The target is an EthD domain-containing protein from Actinomycetes.

Target sequence: MHKLLVLYPHPTDPEAFKAHYEGTHLPLAAKLPGMLDHRYTFEVHAEPESPYFALFEADFPDAATMAAALASPEGQAVQADVPNYATGGAVVLDYPVLTR

Starting nanobody, numbered sequentially rather than by an antibody scheme: EVQLVESGGGLVQAGESLRLSCAASGSIASADNLGWYRQPPGKQREGVAAILRSGGTQYAESVKGRFAISKANAKNTVYLQMNSLRPEDTAVYYCKVWFKWKNYWGQGTQVTVSS

In silico complex, binder last:
């Protein structure tokens, strides 16, 4: 199991972010080949306050499947769309999932 | 690597205007997005205004109708026109450019609005 995590710092216009994200970006992300599941939130808590407005998680069988997905036409479309809503930028992380 | 230098800050009275400039060392025409941020005393940096690649503009609710962002691609410069300034607008103002998945920040310019 390999996870993709995207963290979004606070955007200039949160309502514009949510509208584009749900209306355009998520439909694109849903087409990623080999993705097992995905989820998101606009409510990220931290003390004294969160540096992040939103996050996205996706599950892949392994790192190679994730890399192929991101290199695919679908993955390129997802990556190209991020600047249309993420005015605060984006932090992209991936990691193997360890279970005990 | 993009270097950004802000200018135009200063001390003004409430109700007055200022225009900030941000000079970039490289082309801003290919930026994925760009904008102005501010850090009020004792608070986190917050977005103020942005220009998307499409040319569309976005504003924080607190500045809508008072601030206007623009750019001059031929001069590699981003502007922030700030009208009807309030004491709450007191902050260090930063220019930011997002290019190839990296944020490039200026050093900031101080804006102080006295009542």
């Amino acid at each position: 199991m390999h996870k993709l995590l995207v963290l979004y710092p606070h955007p200039t216009d949160p309502e514009a972010f949510k509208a584009h994200y749900e209306g355009t970006h998520l439909p694109l992300a849903a087409k990623l080949p080999g993705m097992l599941d995905h989820r998101y939130t606009f409510e990220v808590h931290a003390e004294p306050e969160s540096p992040y407005f939103a996050l996205f998680e996706a599950d892949f069988p392994d790192a190679a499947t994730m890399a192929a997905a991101l290199a695919s036409p679908e993955g390129q479309a997802v990556q190209a769309d991020v600047p249309n809503y993420a005015t605060g930028g984006a932090v992209v992380l991936d990691y193997p999932v360890l279970t005990r | 690597e993009v270097q950004l230098v802000e200018s135009g800050g200063g001390l003004v009275q409430a109700g007055e205007s200022l225009r900030l400039s941000c000079a970039a060392s490289g082309s801003i025409a290919s930026a994925d997005n760009l904008g102005w941020y501010r850090q009020p005393p004792g608070k986190q940096r917050e977005g103020v205004a942005a220009i998307l690649r499409s040319g569309g503009t976005q504003y924080a609710e607190s500045v809508k109708g008072r601030f206007a962002i623009s750019k001059a691609n031929a001069k590699n410069t981003v502007y922030l026109q700030m009208n009807s300034l309030r004491p709450e607008d007191t902050a260090v103002y930063y220019c930011k450019v997002w290019f190839k998945w990296k944020n490039y920040w200026g050093q900031g310019t101080q804006v102080t609005v006295s009542s």

Every structure and outcome here reflects how a predictive model sees the interface, and none comes from the bench.

## Alanine 50 to leucine

What happens when A50L puts a larger side chain into the binder's CDR2? The variant underperforms the starting design in silico by a wide margin. Ala50 rests against the target's loop residue Thr87, whereas with leucine the binder cannot be placed reliably. There is probably little room beyond a methyl group here, and the starting design remains the parent.

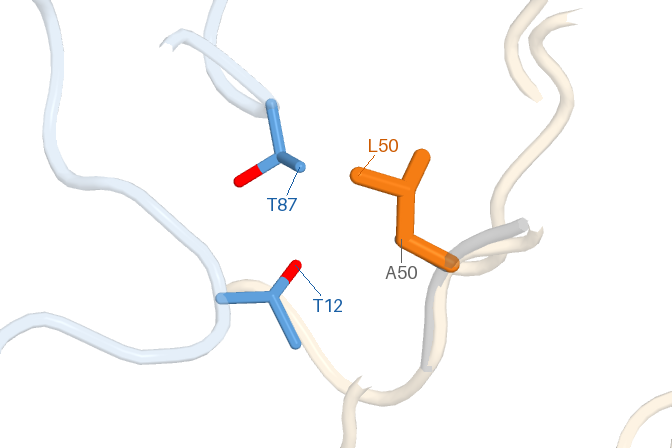
A50L laid onto the parent's pose near Thr12 and Thr87, with the old side chain gray, the new one orange and target residues blue. Only one of the repeated predictions is pictured each time, with dashes for its possible hydrogen bonds; a bond that most other predictions lack is treated as absent in the text.

## Glutamine 58 to aspartate

How does an acid fare in CDR2, with Q58D? It outperforms the parent in silico and takes its place. Gln58 touches the target's Asp13; Asp58 keeps that contact and adds Thr12, despite bringing like charges together. Elsewhere, the binder's Asn33 gains a hydrogen bond to the Ala86 backbone, Arg53 meets Pro83, and Trp98 reaches Ala90. The shorter side chain may let the whole face settle better.

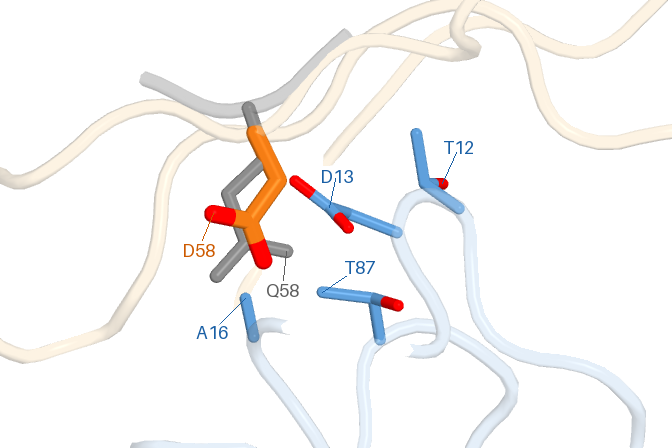
Q58D with the target's Thr12, Asp13, Ala16 and Thr87.

## Leucine 52 to phenylalanine

Does an aromatic ring in CDR2, L52F, change anything? In silico the variant is about level with the parent, which stays. Like leucine, Phe52 lies against the target's Asn84, and it also reaches Thr87. But the binder's Asn33 loses its bond to Ala86, Arg53 leaves Pro83, and Asp58 leaves Thr12, so gains and losses seem to cancel.

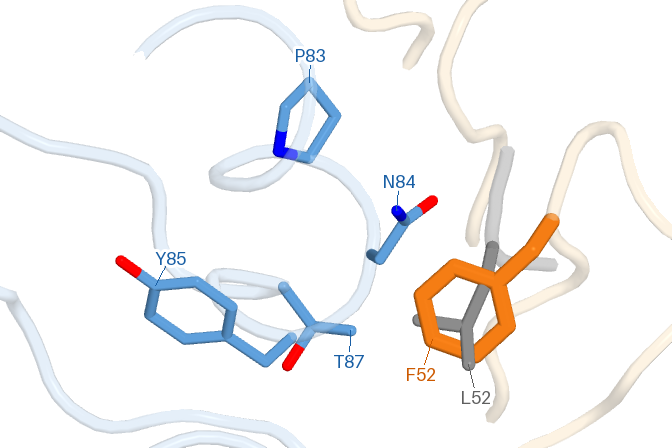
L52F beside the target's Pro83, Asn84, Tyr85 and Thr87.

## Asparagine 103 to leucine

What about N103L, a hydrophobic swap in CDR3? This variant underperforms badly in silico and is dropped. Asn103 only grazes the target's Gly88 and Gly89, yet with leucine the model finds no dependable binding position. Such slight contact does not explain the loss; asparagine may help shape the binder's own loop.

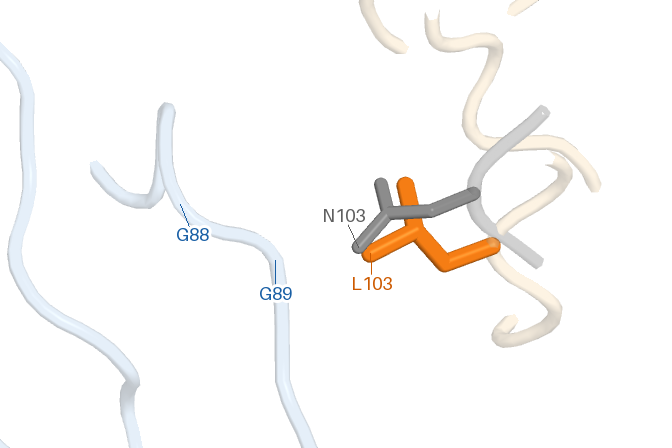
N103L near the target's Gly88 and Gly89.

## Arginine 53 to asparagine

Can a shorter, neutral residue serve in CDR2, as in R53N? The swap underperforms in silico, so arginine stays. Arg53 touches the target's Pro83 and hydrogen-bonds to the backbone of Ala80 in the same helical stretch. Asn53 keeps only the proline contact, presumably because it is too short to reach that backbone.

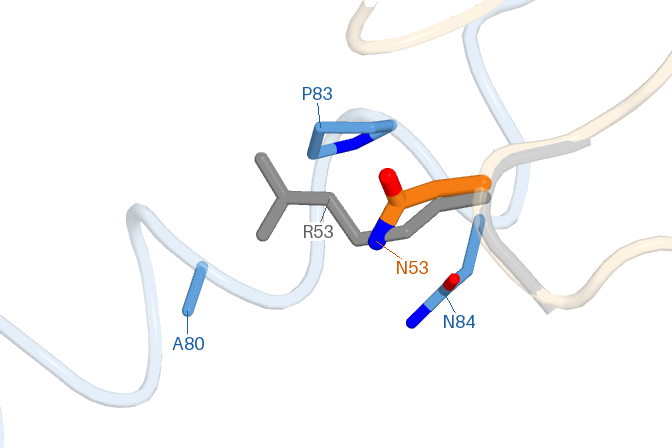
R53N with the target's Ala80, Pro83 and Asn84.

## Tyrosine 59 to leucine

Where does Y59L, at the end of CDR2, leave the design? It underperforms the parent in silico and is set aside. Tyrosine and leucine alike merely brush the target's Thr12 and Asp13, so the contacts offer no explanation.

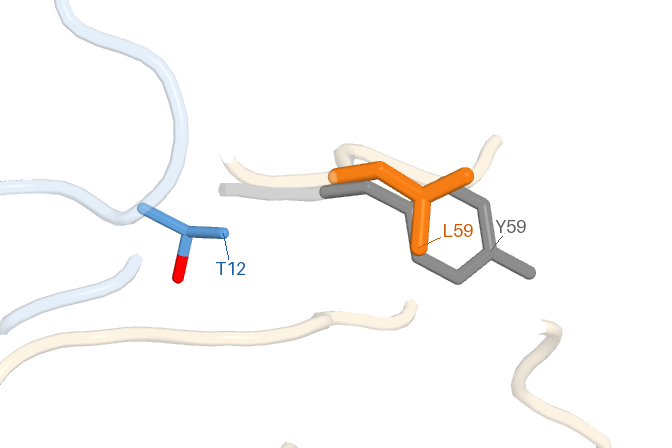
Y59L near the target's Thr12.

## Aspartate 32 to phenylalanine

What follows when D32F trades a CDR1 acid for a ring? In silico it underperforms heavily, and the parent stands. Asp32 sits against the target's Pro83, while the phenylalanine variant has no trustworthy placement. Aromatic rings often stack well on proline, but this spot may need something small or polar.

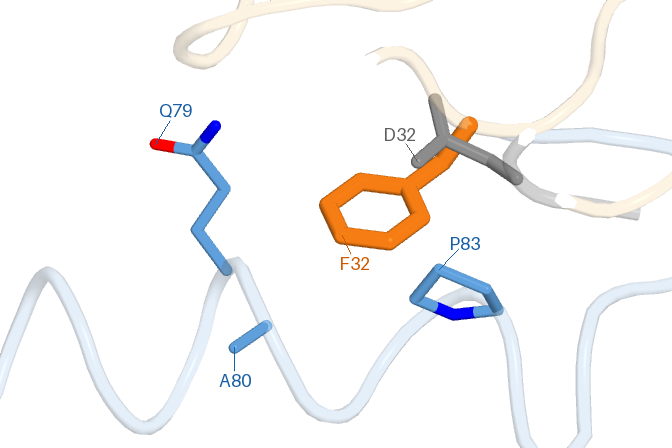
D32F beside the target's Gln79, Ala80 and Pro83.

## Lysine 96 to leucine

How does the binder take K96L, at the base of CDR3? The variant greatly underperforms in silico and goes no further. Lys96 donates a hydrogen bond to the backbone of the target's Thr87. Leucine's side chain has no donor, and the modelled complex becomes uncertain, suggesting that this bond is an anchor.

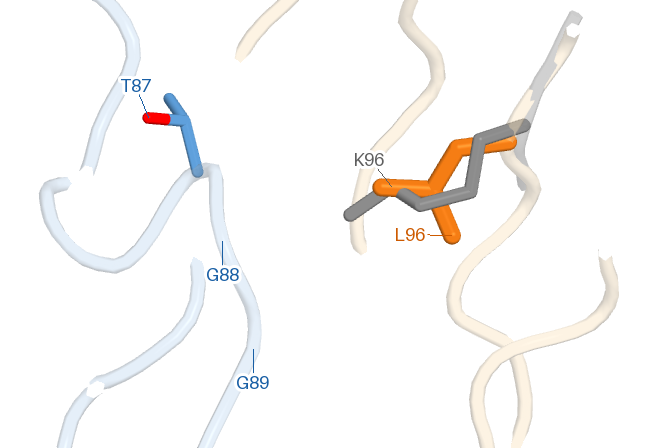
K96L with the target's Thr87, Gly88 and Gly89.

## Serine 54 to asparagine

What does S54N, a somewhat larger polar residue in CDR2, do? It outperforms in silico and becomes the parent. Ser54 hardly meets the target's Asn84, whereas Asn54 nestles against it and hydrogen-bonds to it through the binder's main chain. Neighboring Arg53 gains a backbone-to-backbone bond with Pro83, though Trp101 loses touch with Gln79. A closer fit of CDR2 against the helix probably outweighs that loss.

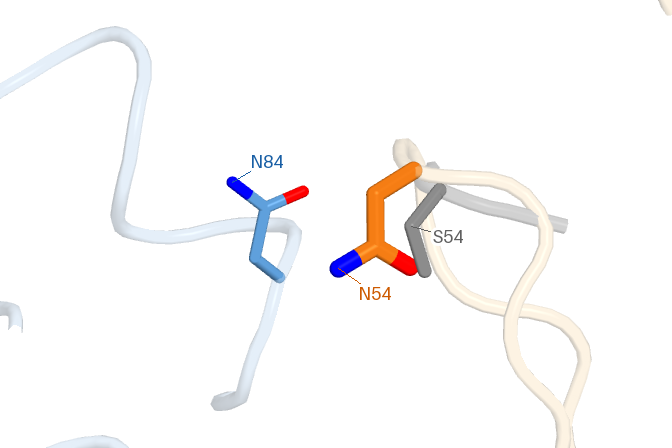
S54N next to the target's Asn84.

## Asparagine 33 to glutamine

Does one more methylene in CDR1 matter? N33Q outperforms the parent in silico and is carried forward. Gln33 keeps asparagine's hydrogen bonds to the target backbone at Pro83 and Ala86, and its extra length appears to let it lean on Thr87 too.

Around it, the binder's Arg53 settles against Ala80, Trp98 against Ala86, and Trp101 against Gln79 again. Arg53 gives up its backbone bond with Pro83, and Trp98 its contact with Ala90.

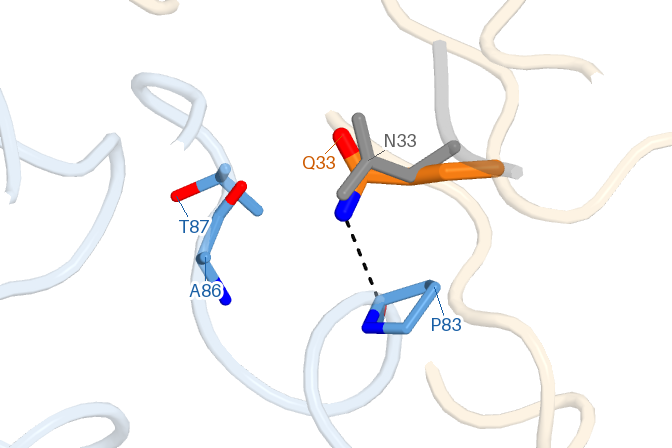
N33Q with the target's Pro83, Ala86 and Thr87.

## Tryptophan 101 to tyrosine

Can one aromatic replace another in CDR3, as in W101Y? In silico this variant underperforms, so the parent keeps tryptophan. Trp101 covers a largely nonpolar patch formed by the target's Gln79, Val82, Ala90 and Val92. Tyr101 makes no lasting contact, perhaps because a single ring cannot span the gap from helix to strand.

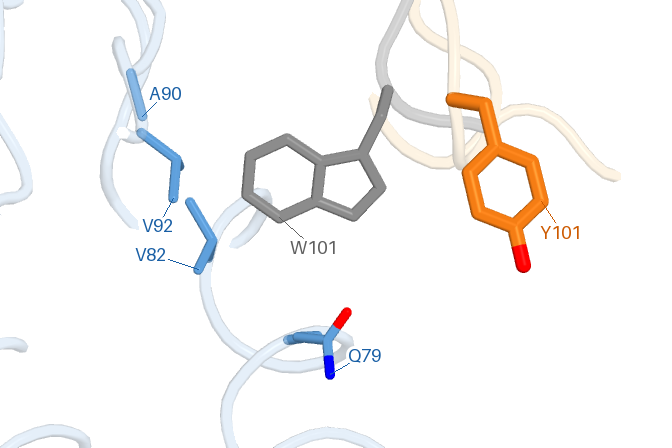
W101Y facing the target's Gln79, Val82, Ala90 and Val92.

## Tyrosine 59 to glutamate

And if the end of CDR2 takes a charge, with Y59E? The variant roughly matches the parent in silico and is not adopted. Glu59, like tyrosine, only skims the target's Thr12 and Asp13. Since glutamate is tolerated and leucine is not, a polar group may matter more here than a ring, though the contacts cannot confirm it.

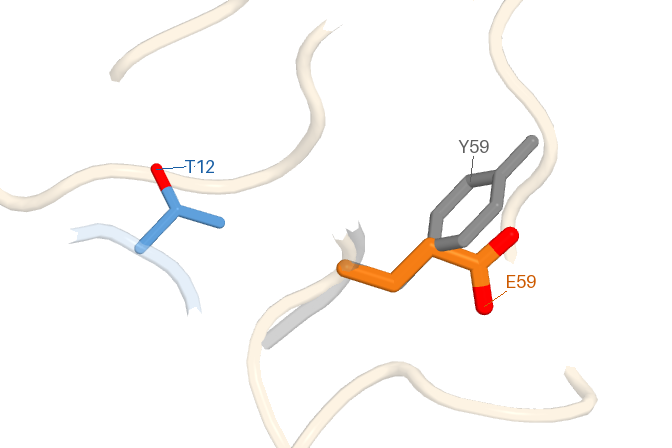
Y59E near the target's Thr12.

## Leucine 52 to alanine

What comes of trimming a CDR2 side chain with L52A? It underperforms sharply in silico, and leucine stays. Ala52 still touches the target's Asn84, but the binder's Arg53 loses its hydrogen bond to Ala80 and its packing against Ala80 and Pro83. Given that phenylalanine is tolerated, bulk at position 52 probably helps support the loop against the helix.

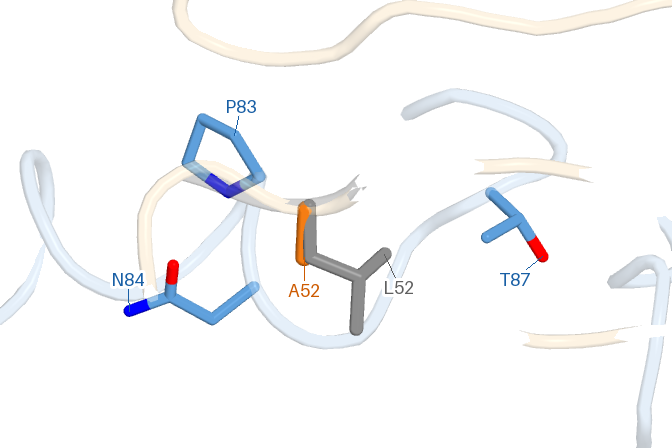
L52A with the target's Pro83, Asn84 and Thr87.

## Tryptophan 101 to leucine

How does an aliphatic residue compare in CDR3, with W101L? The swap underperforms in silico and is discarded. Leu101 holds none of tryptophan's contacts with the target's Gln79, Val82, Ala90 and Val92 steadily. Together with the tyrosine result, this suggests that the patch needs the indole's breadth as well as hydrophobicity.

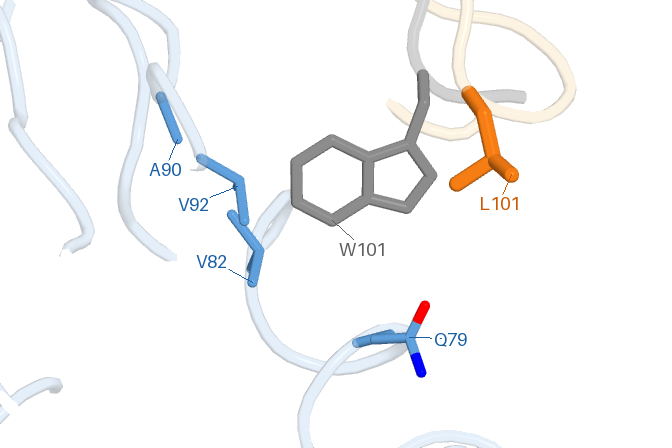
W101L facing the target's Gln79, Val82, Ala90 and Val92.

## Aspartate 32 to isoleucine

What does a branched hydrophobe do in CDR1? D32I underperforms by a large margin in silico, leaving the parent unchanged. In place of Asp32 resting on the target's Pro83, there is no reliable docked arrangement. Both nonpolar replacements behave alike, so aspartate's polarity or compactness probably matters, even without a hydrogen bond to the target.

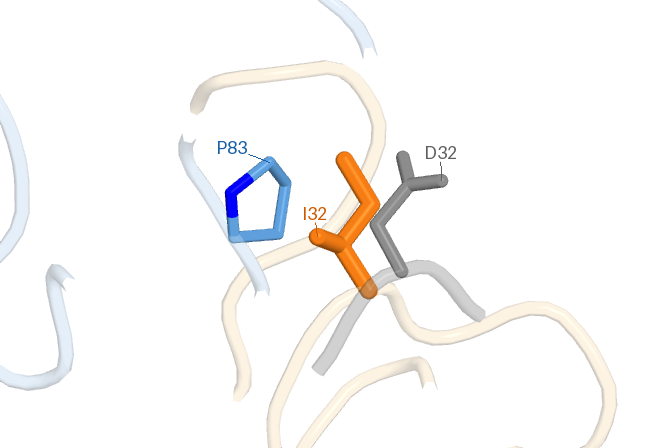
D32I beside the target's Pro83.

## Tryptophan 98 to leucine

How does the other CDR3 tryptophan respond to W98L? The variant underperforms in silico and is not kept. Trp98 spreads over the target's Val82, Pro83 and Ala86, while Leu98 reaches only Pro83. The binder's Gln33 picks up packing against Pro83, but Arg53 lets go of Ala80 and Trp101 of Val92. The broad ring seems to steady its neighbors as well as covering nonpolar surface.

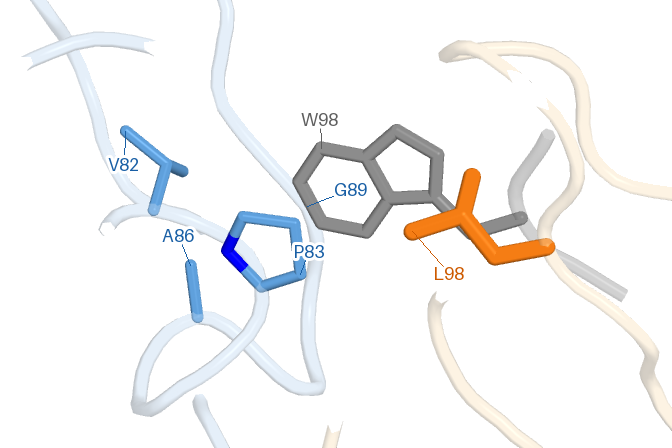
W98L with the target's Val82, Pro83, Ala86 and Gly89.

## Glutamine 33 to glutamate

What if CDR1 keeps its shape but gains a charge, through Q33E? In silico the variant underperforms severely, so glutamine stays. Glu33 touches the target's Pro83 but loses the backbone bonds to Pro83 and Ala86 and the contact with Thr87. The likely reason is that an amide can donate hydrogen bonds to carbonyl oxygens, whereas a carboxylate cannot.

The binder also shifts: its Asp32 moves from Pro83 to Ala80, Leu52 moves from Asn84 to Pro83, and Trp98 bonds to the Gln79 backbone. Tyr37, in the framework, loses its bond to the Thr87 backbone.

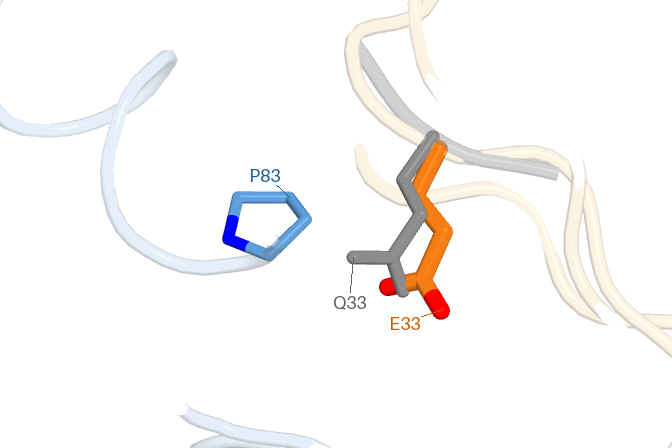
Q33E near the target's Pro83, with the parent laid onto the variant's pose.

## Glutamine 33 to tyrosine

How does a ring with a hydroxyl fare at that CDR1 position? Q33Y underperforms drastically in silico and is also dropped. Gln33 fits among the target's Pro83, Ala86 and Thr87, but with tyrosine no convincing complex emerges. Its hydroxyl can donate a hydrogen bond, yet the rigid ring is probably too large for a space that suits asparagine and glutamine.

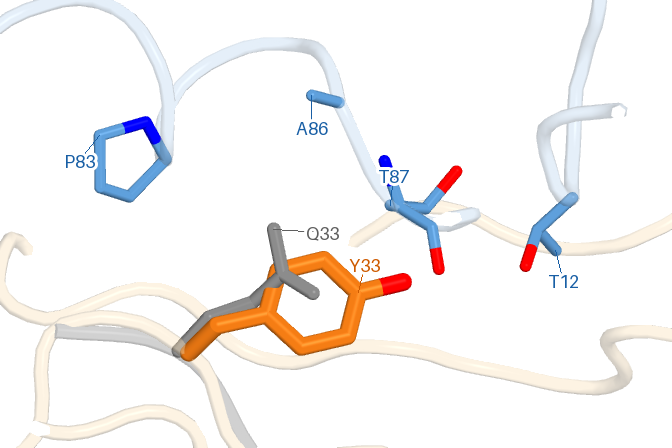
Q33Y laid onto the parent's pose, with the target's Thr12, Pro83, Ala86 and Thr87.

## Aspartate 58 to arginine

What does reversing a CDR2 charge with D58R bring? It underperforms the parent in silico, and aspartate is retained. Arg58 removes the like-charge pairing with the target's Asp13 and touches both Asp13 and Ala16, but forms no salt bridge. Aspartate does better than either glutamine or arginine, so shortness may count for more than charge here. Arginine might also compete with the binder's Lys64, which pairs with Asp13 in the parent.

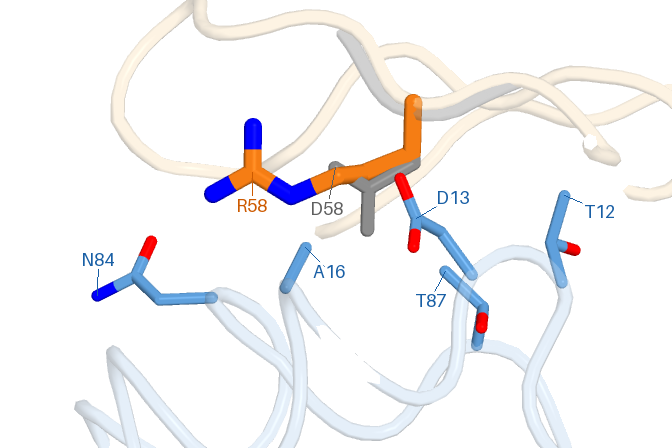
D58R with the target's Thr12, Asp13, Ala16, Asn84 and Thr87.

## What this target wants

The best design carries Q58D, S54N and N33Q. It far outperforms the starting nanobody in silico, and its interface is predicted with confidence.

Final sequence: EVQLVESGGGLVQAGESLRLSCAASGSIASADQLGWYRQPPGKQREGVAAILRNGGTDYAESVKGRFAISKANAKNTVYLQMNSLRPEDTAVYYCKVWFKWKNYWGQGTQVTVSS

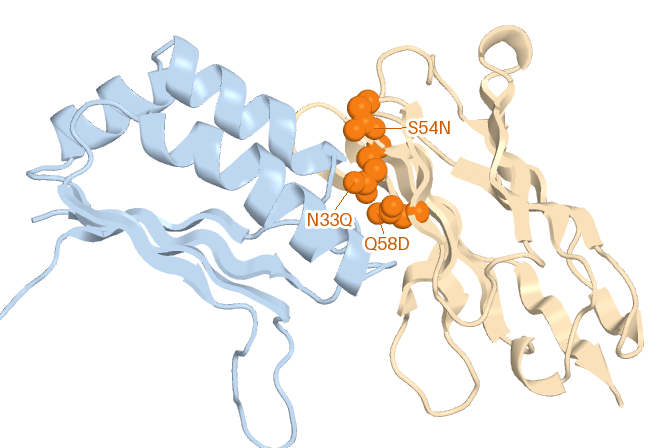
The final complex, with the target pale blue, the binder pale orange and the side chains that differ from the start as orange spheres.

The predictions favor hydrogen-bond donors aimed at the target's exposed backbone from Ala80 to Thr87. On the binder, that means a neutral amide at position 33, preferably glutamine, for Pro83 and Ala86; a long arginine at 53 for Ala80; and Lys96 for Thr87, joined by Tyr37, which is never varied.

For the nonpolar surface, they favor the binder's Trp98 over Val82, Pro83 and Ala86, and Trp101 across Gln79, Val82, Ala90 and Val92. Beside the target's Asn84, position 52 needs bulk and 54 does better as asparagine. Position 50 should stay small against Thr87, and a short aspartate at 58 suits the Asp13 loop, with Lys64 supplying the salt bridge.

The predictions argue against shrinking either tryptophan or Leu52, against an acid or a ring at 33, and against arginine at 58 simply to complement a charge. They also disfavor hydrophobic swaps at binder positions 32, 50, 59, 96 and 103, even where the original residue scarcely meets the target.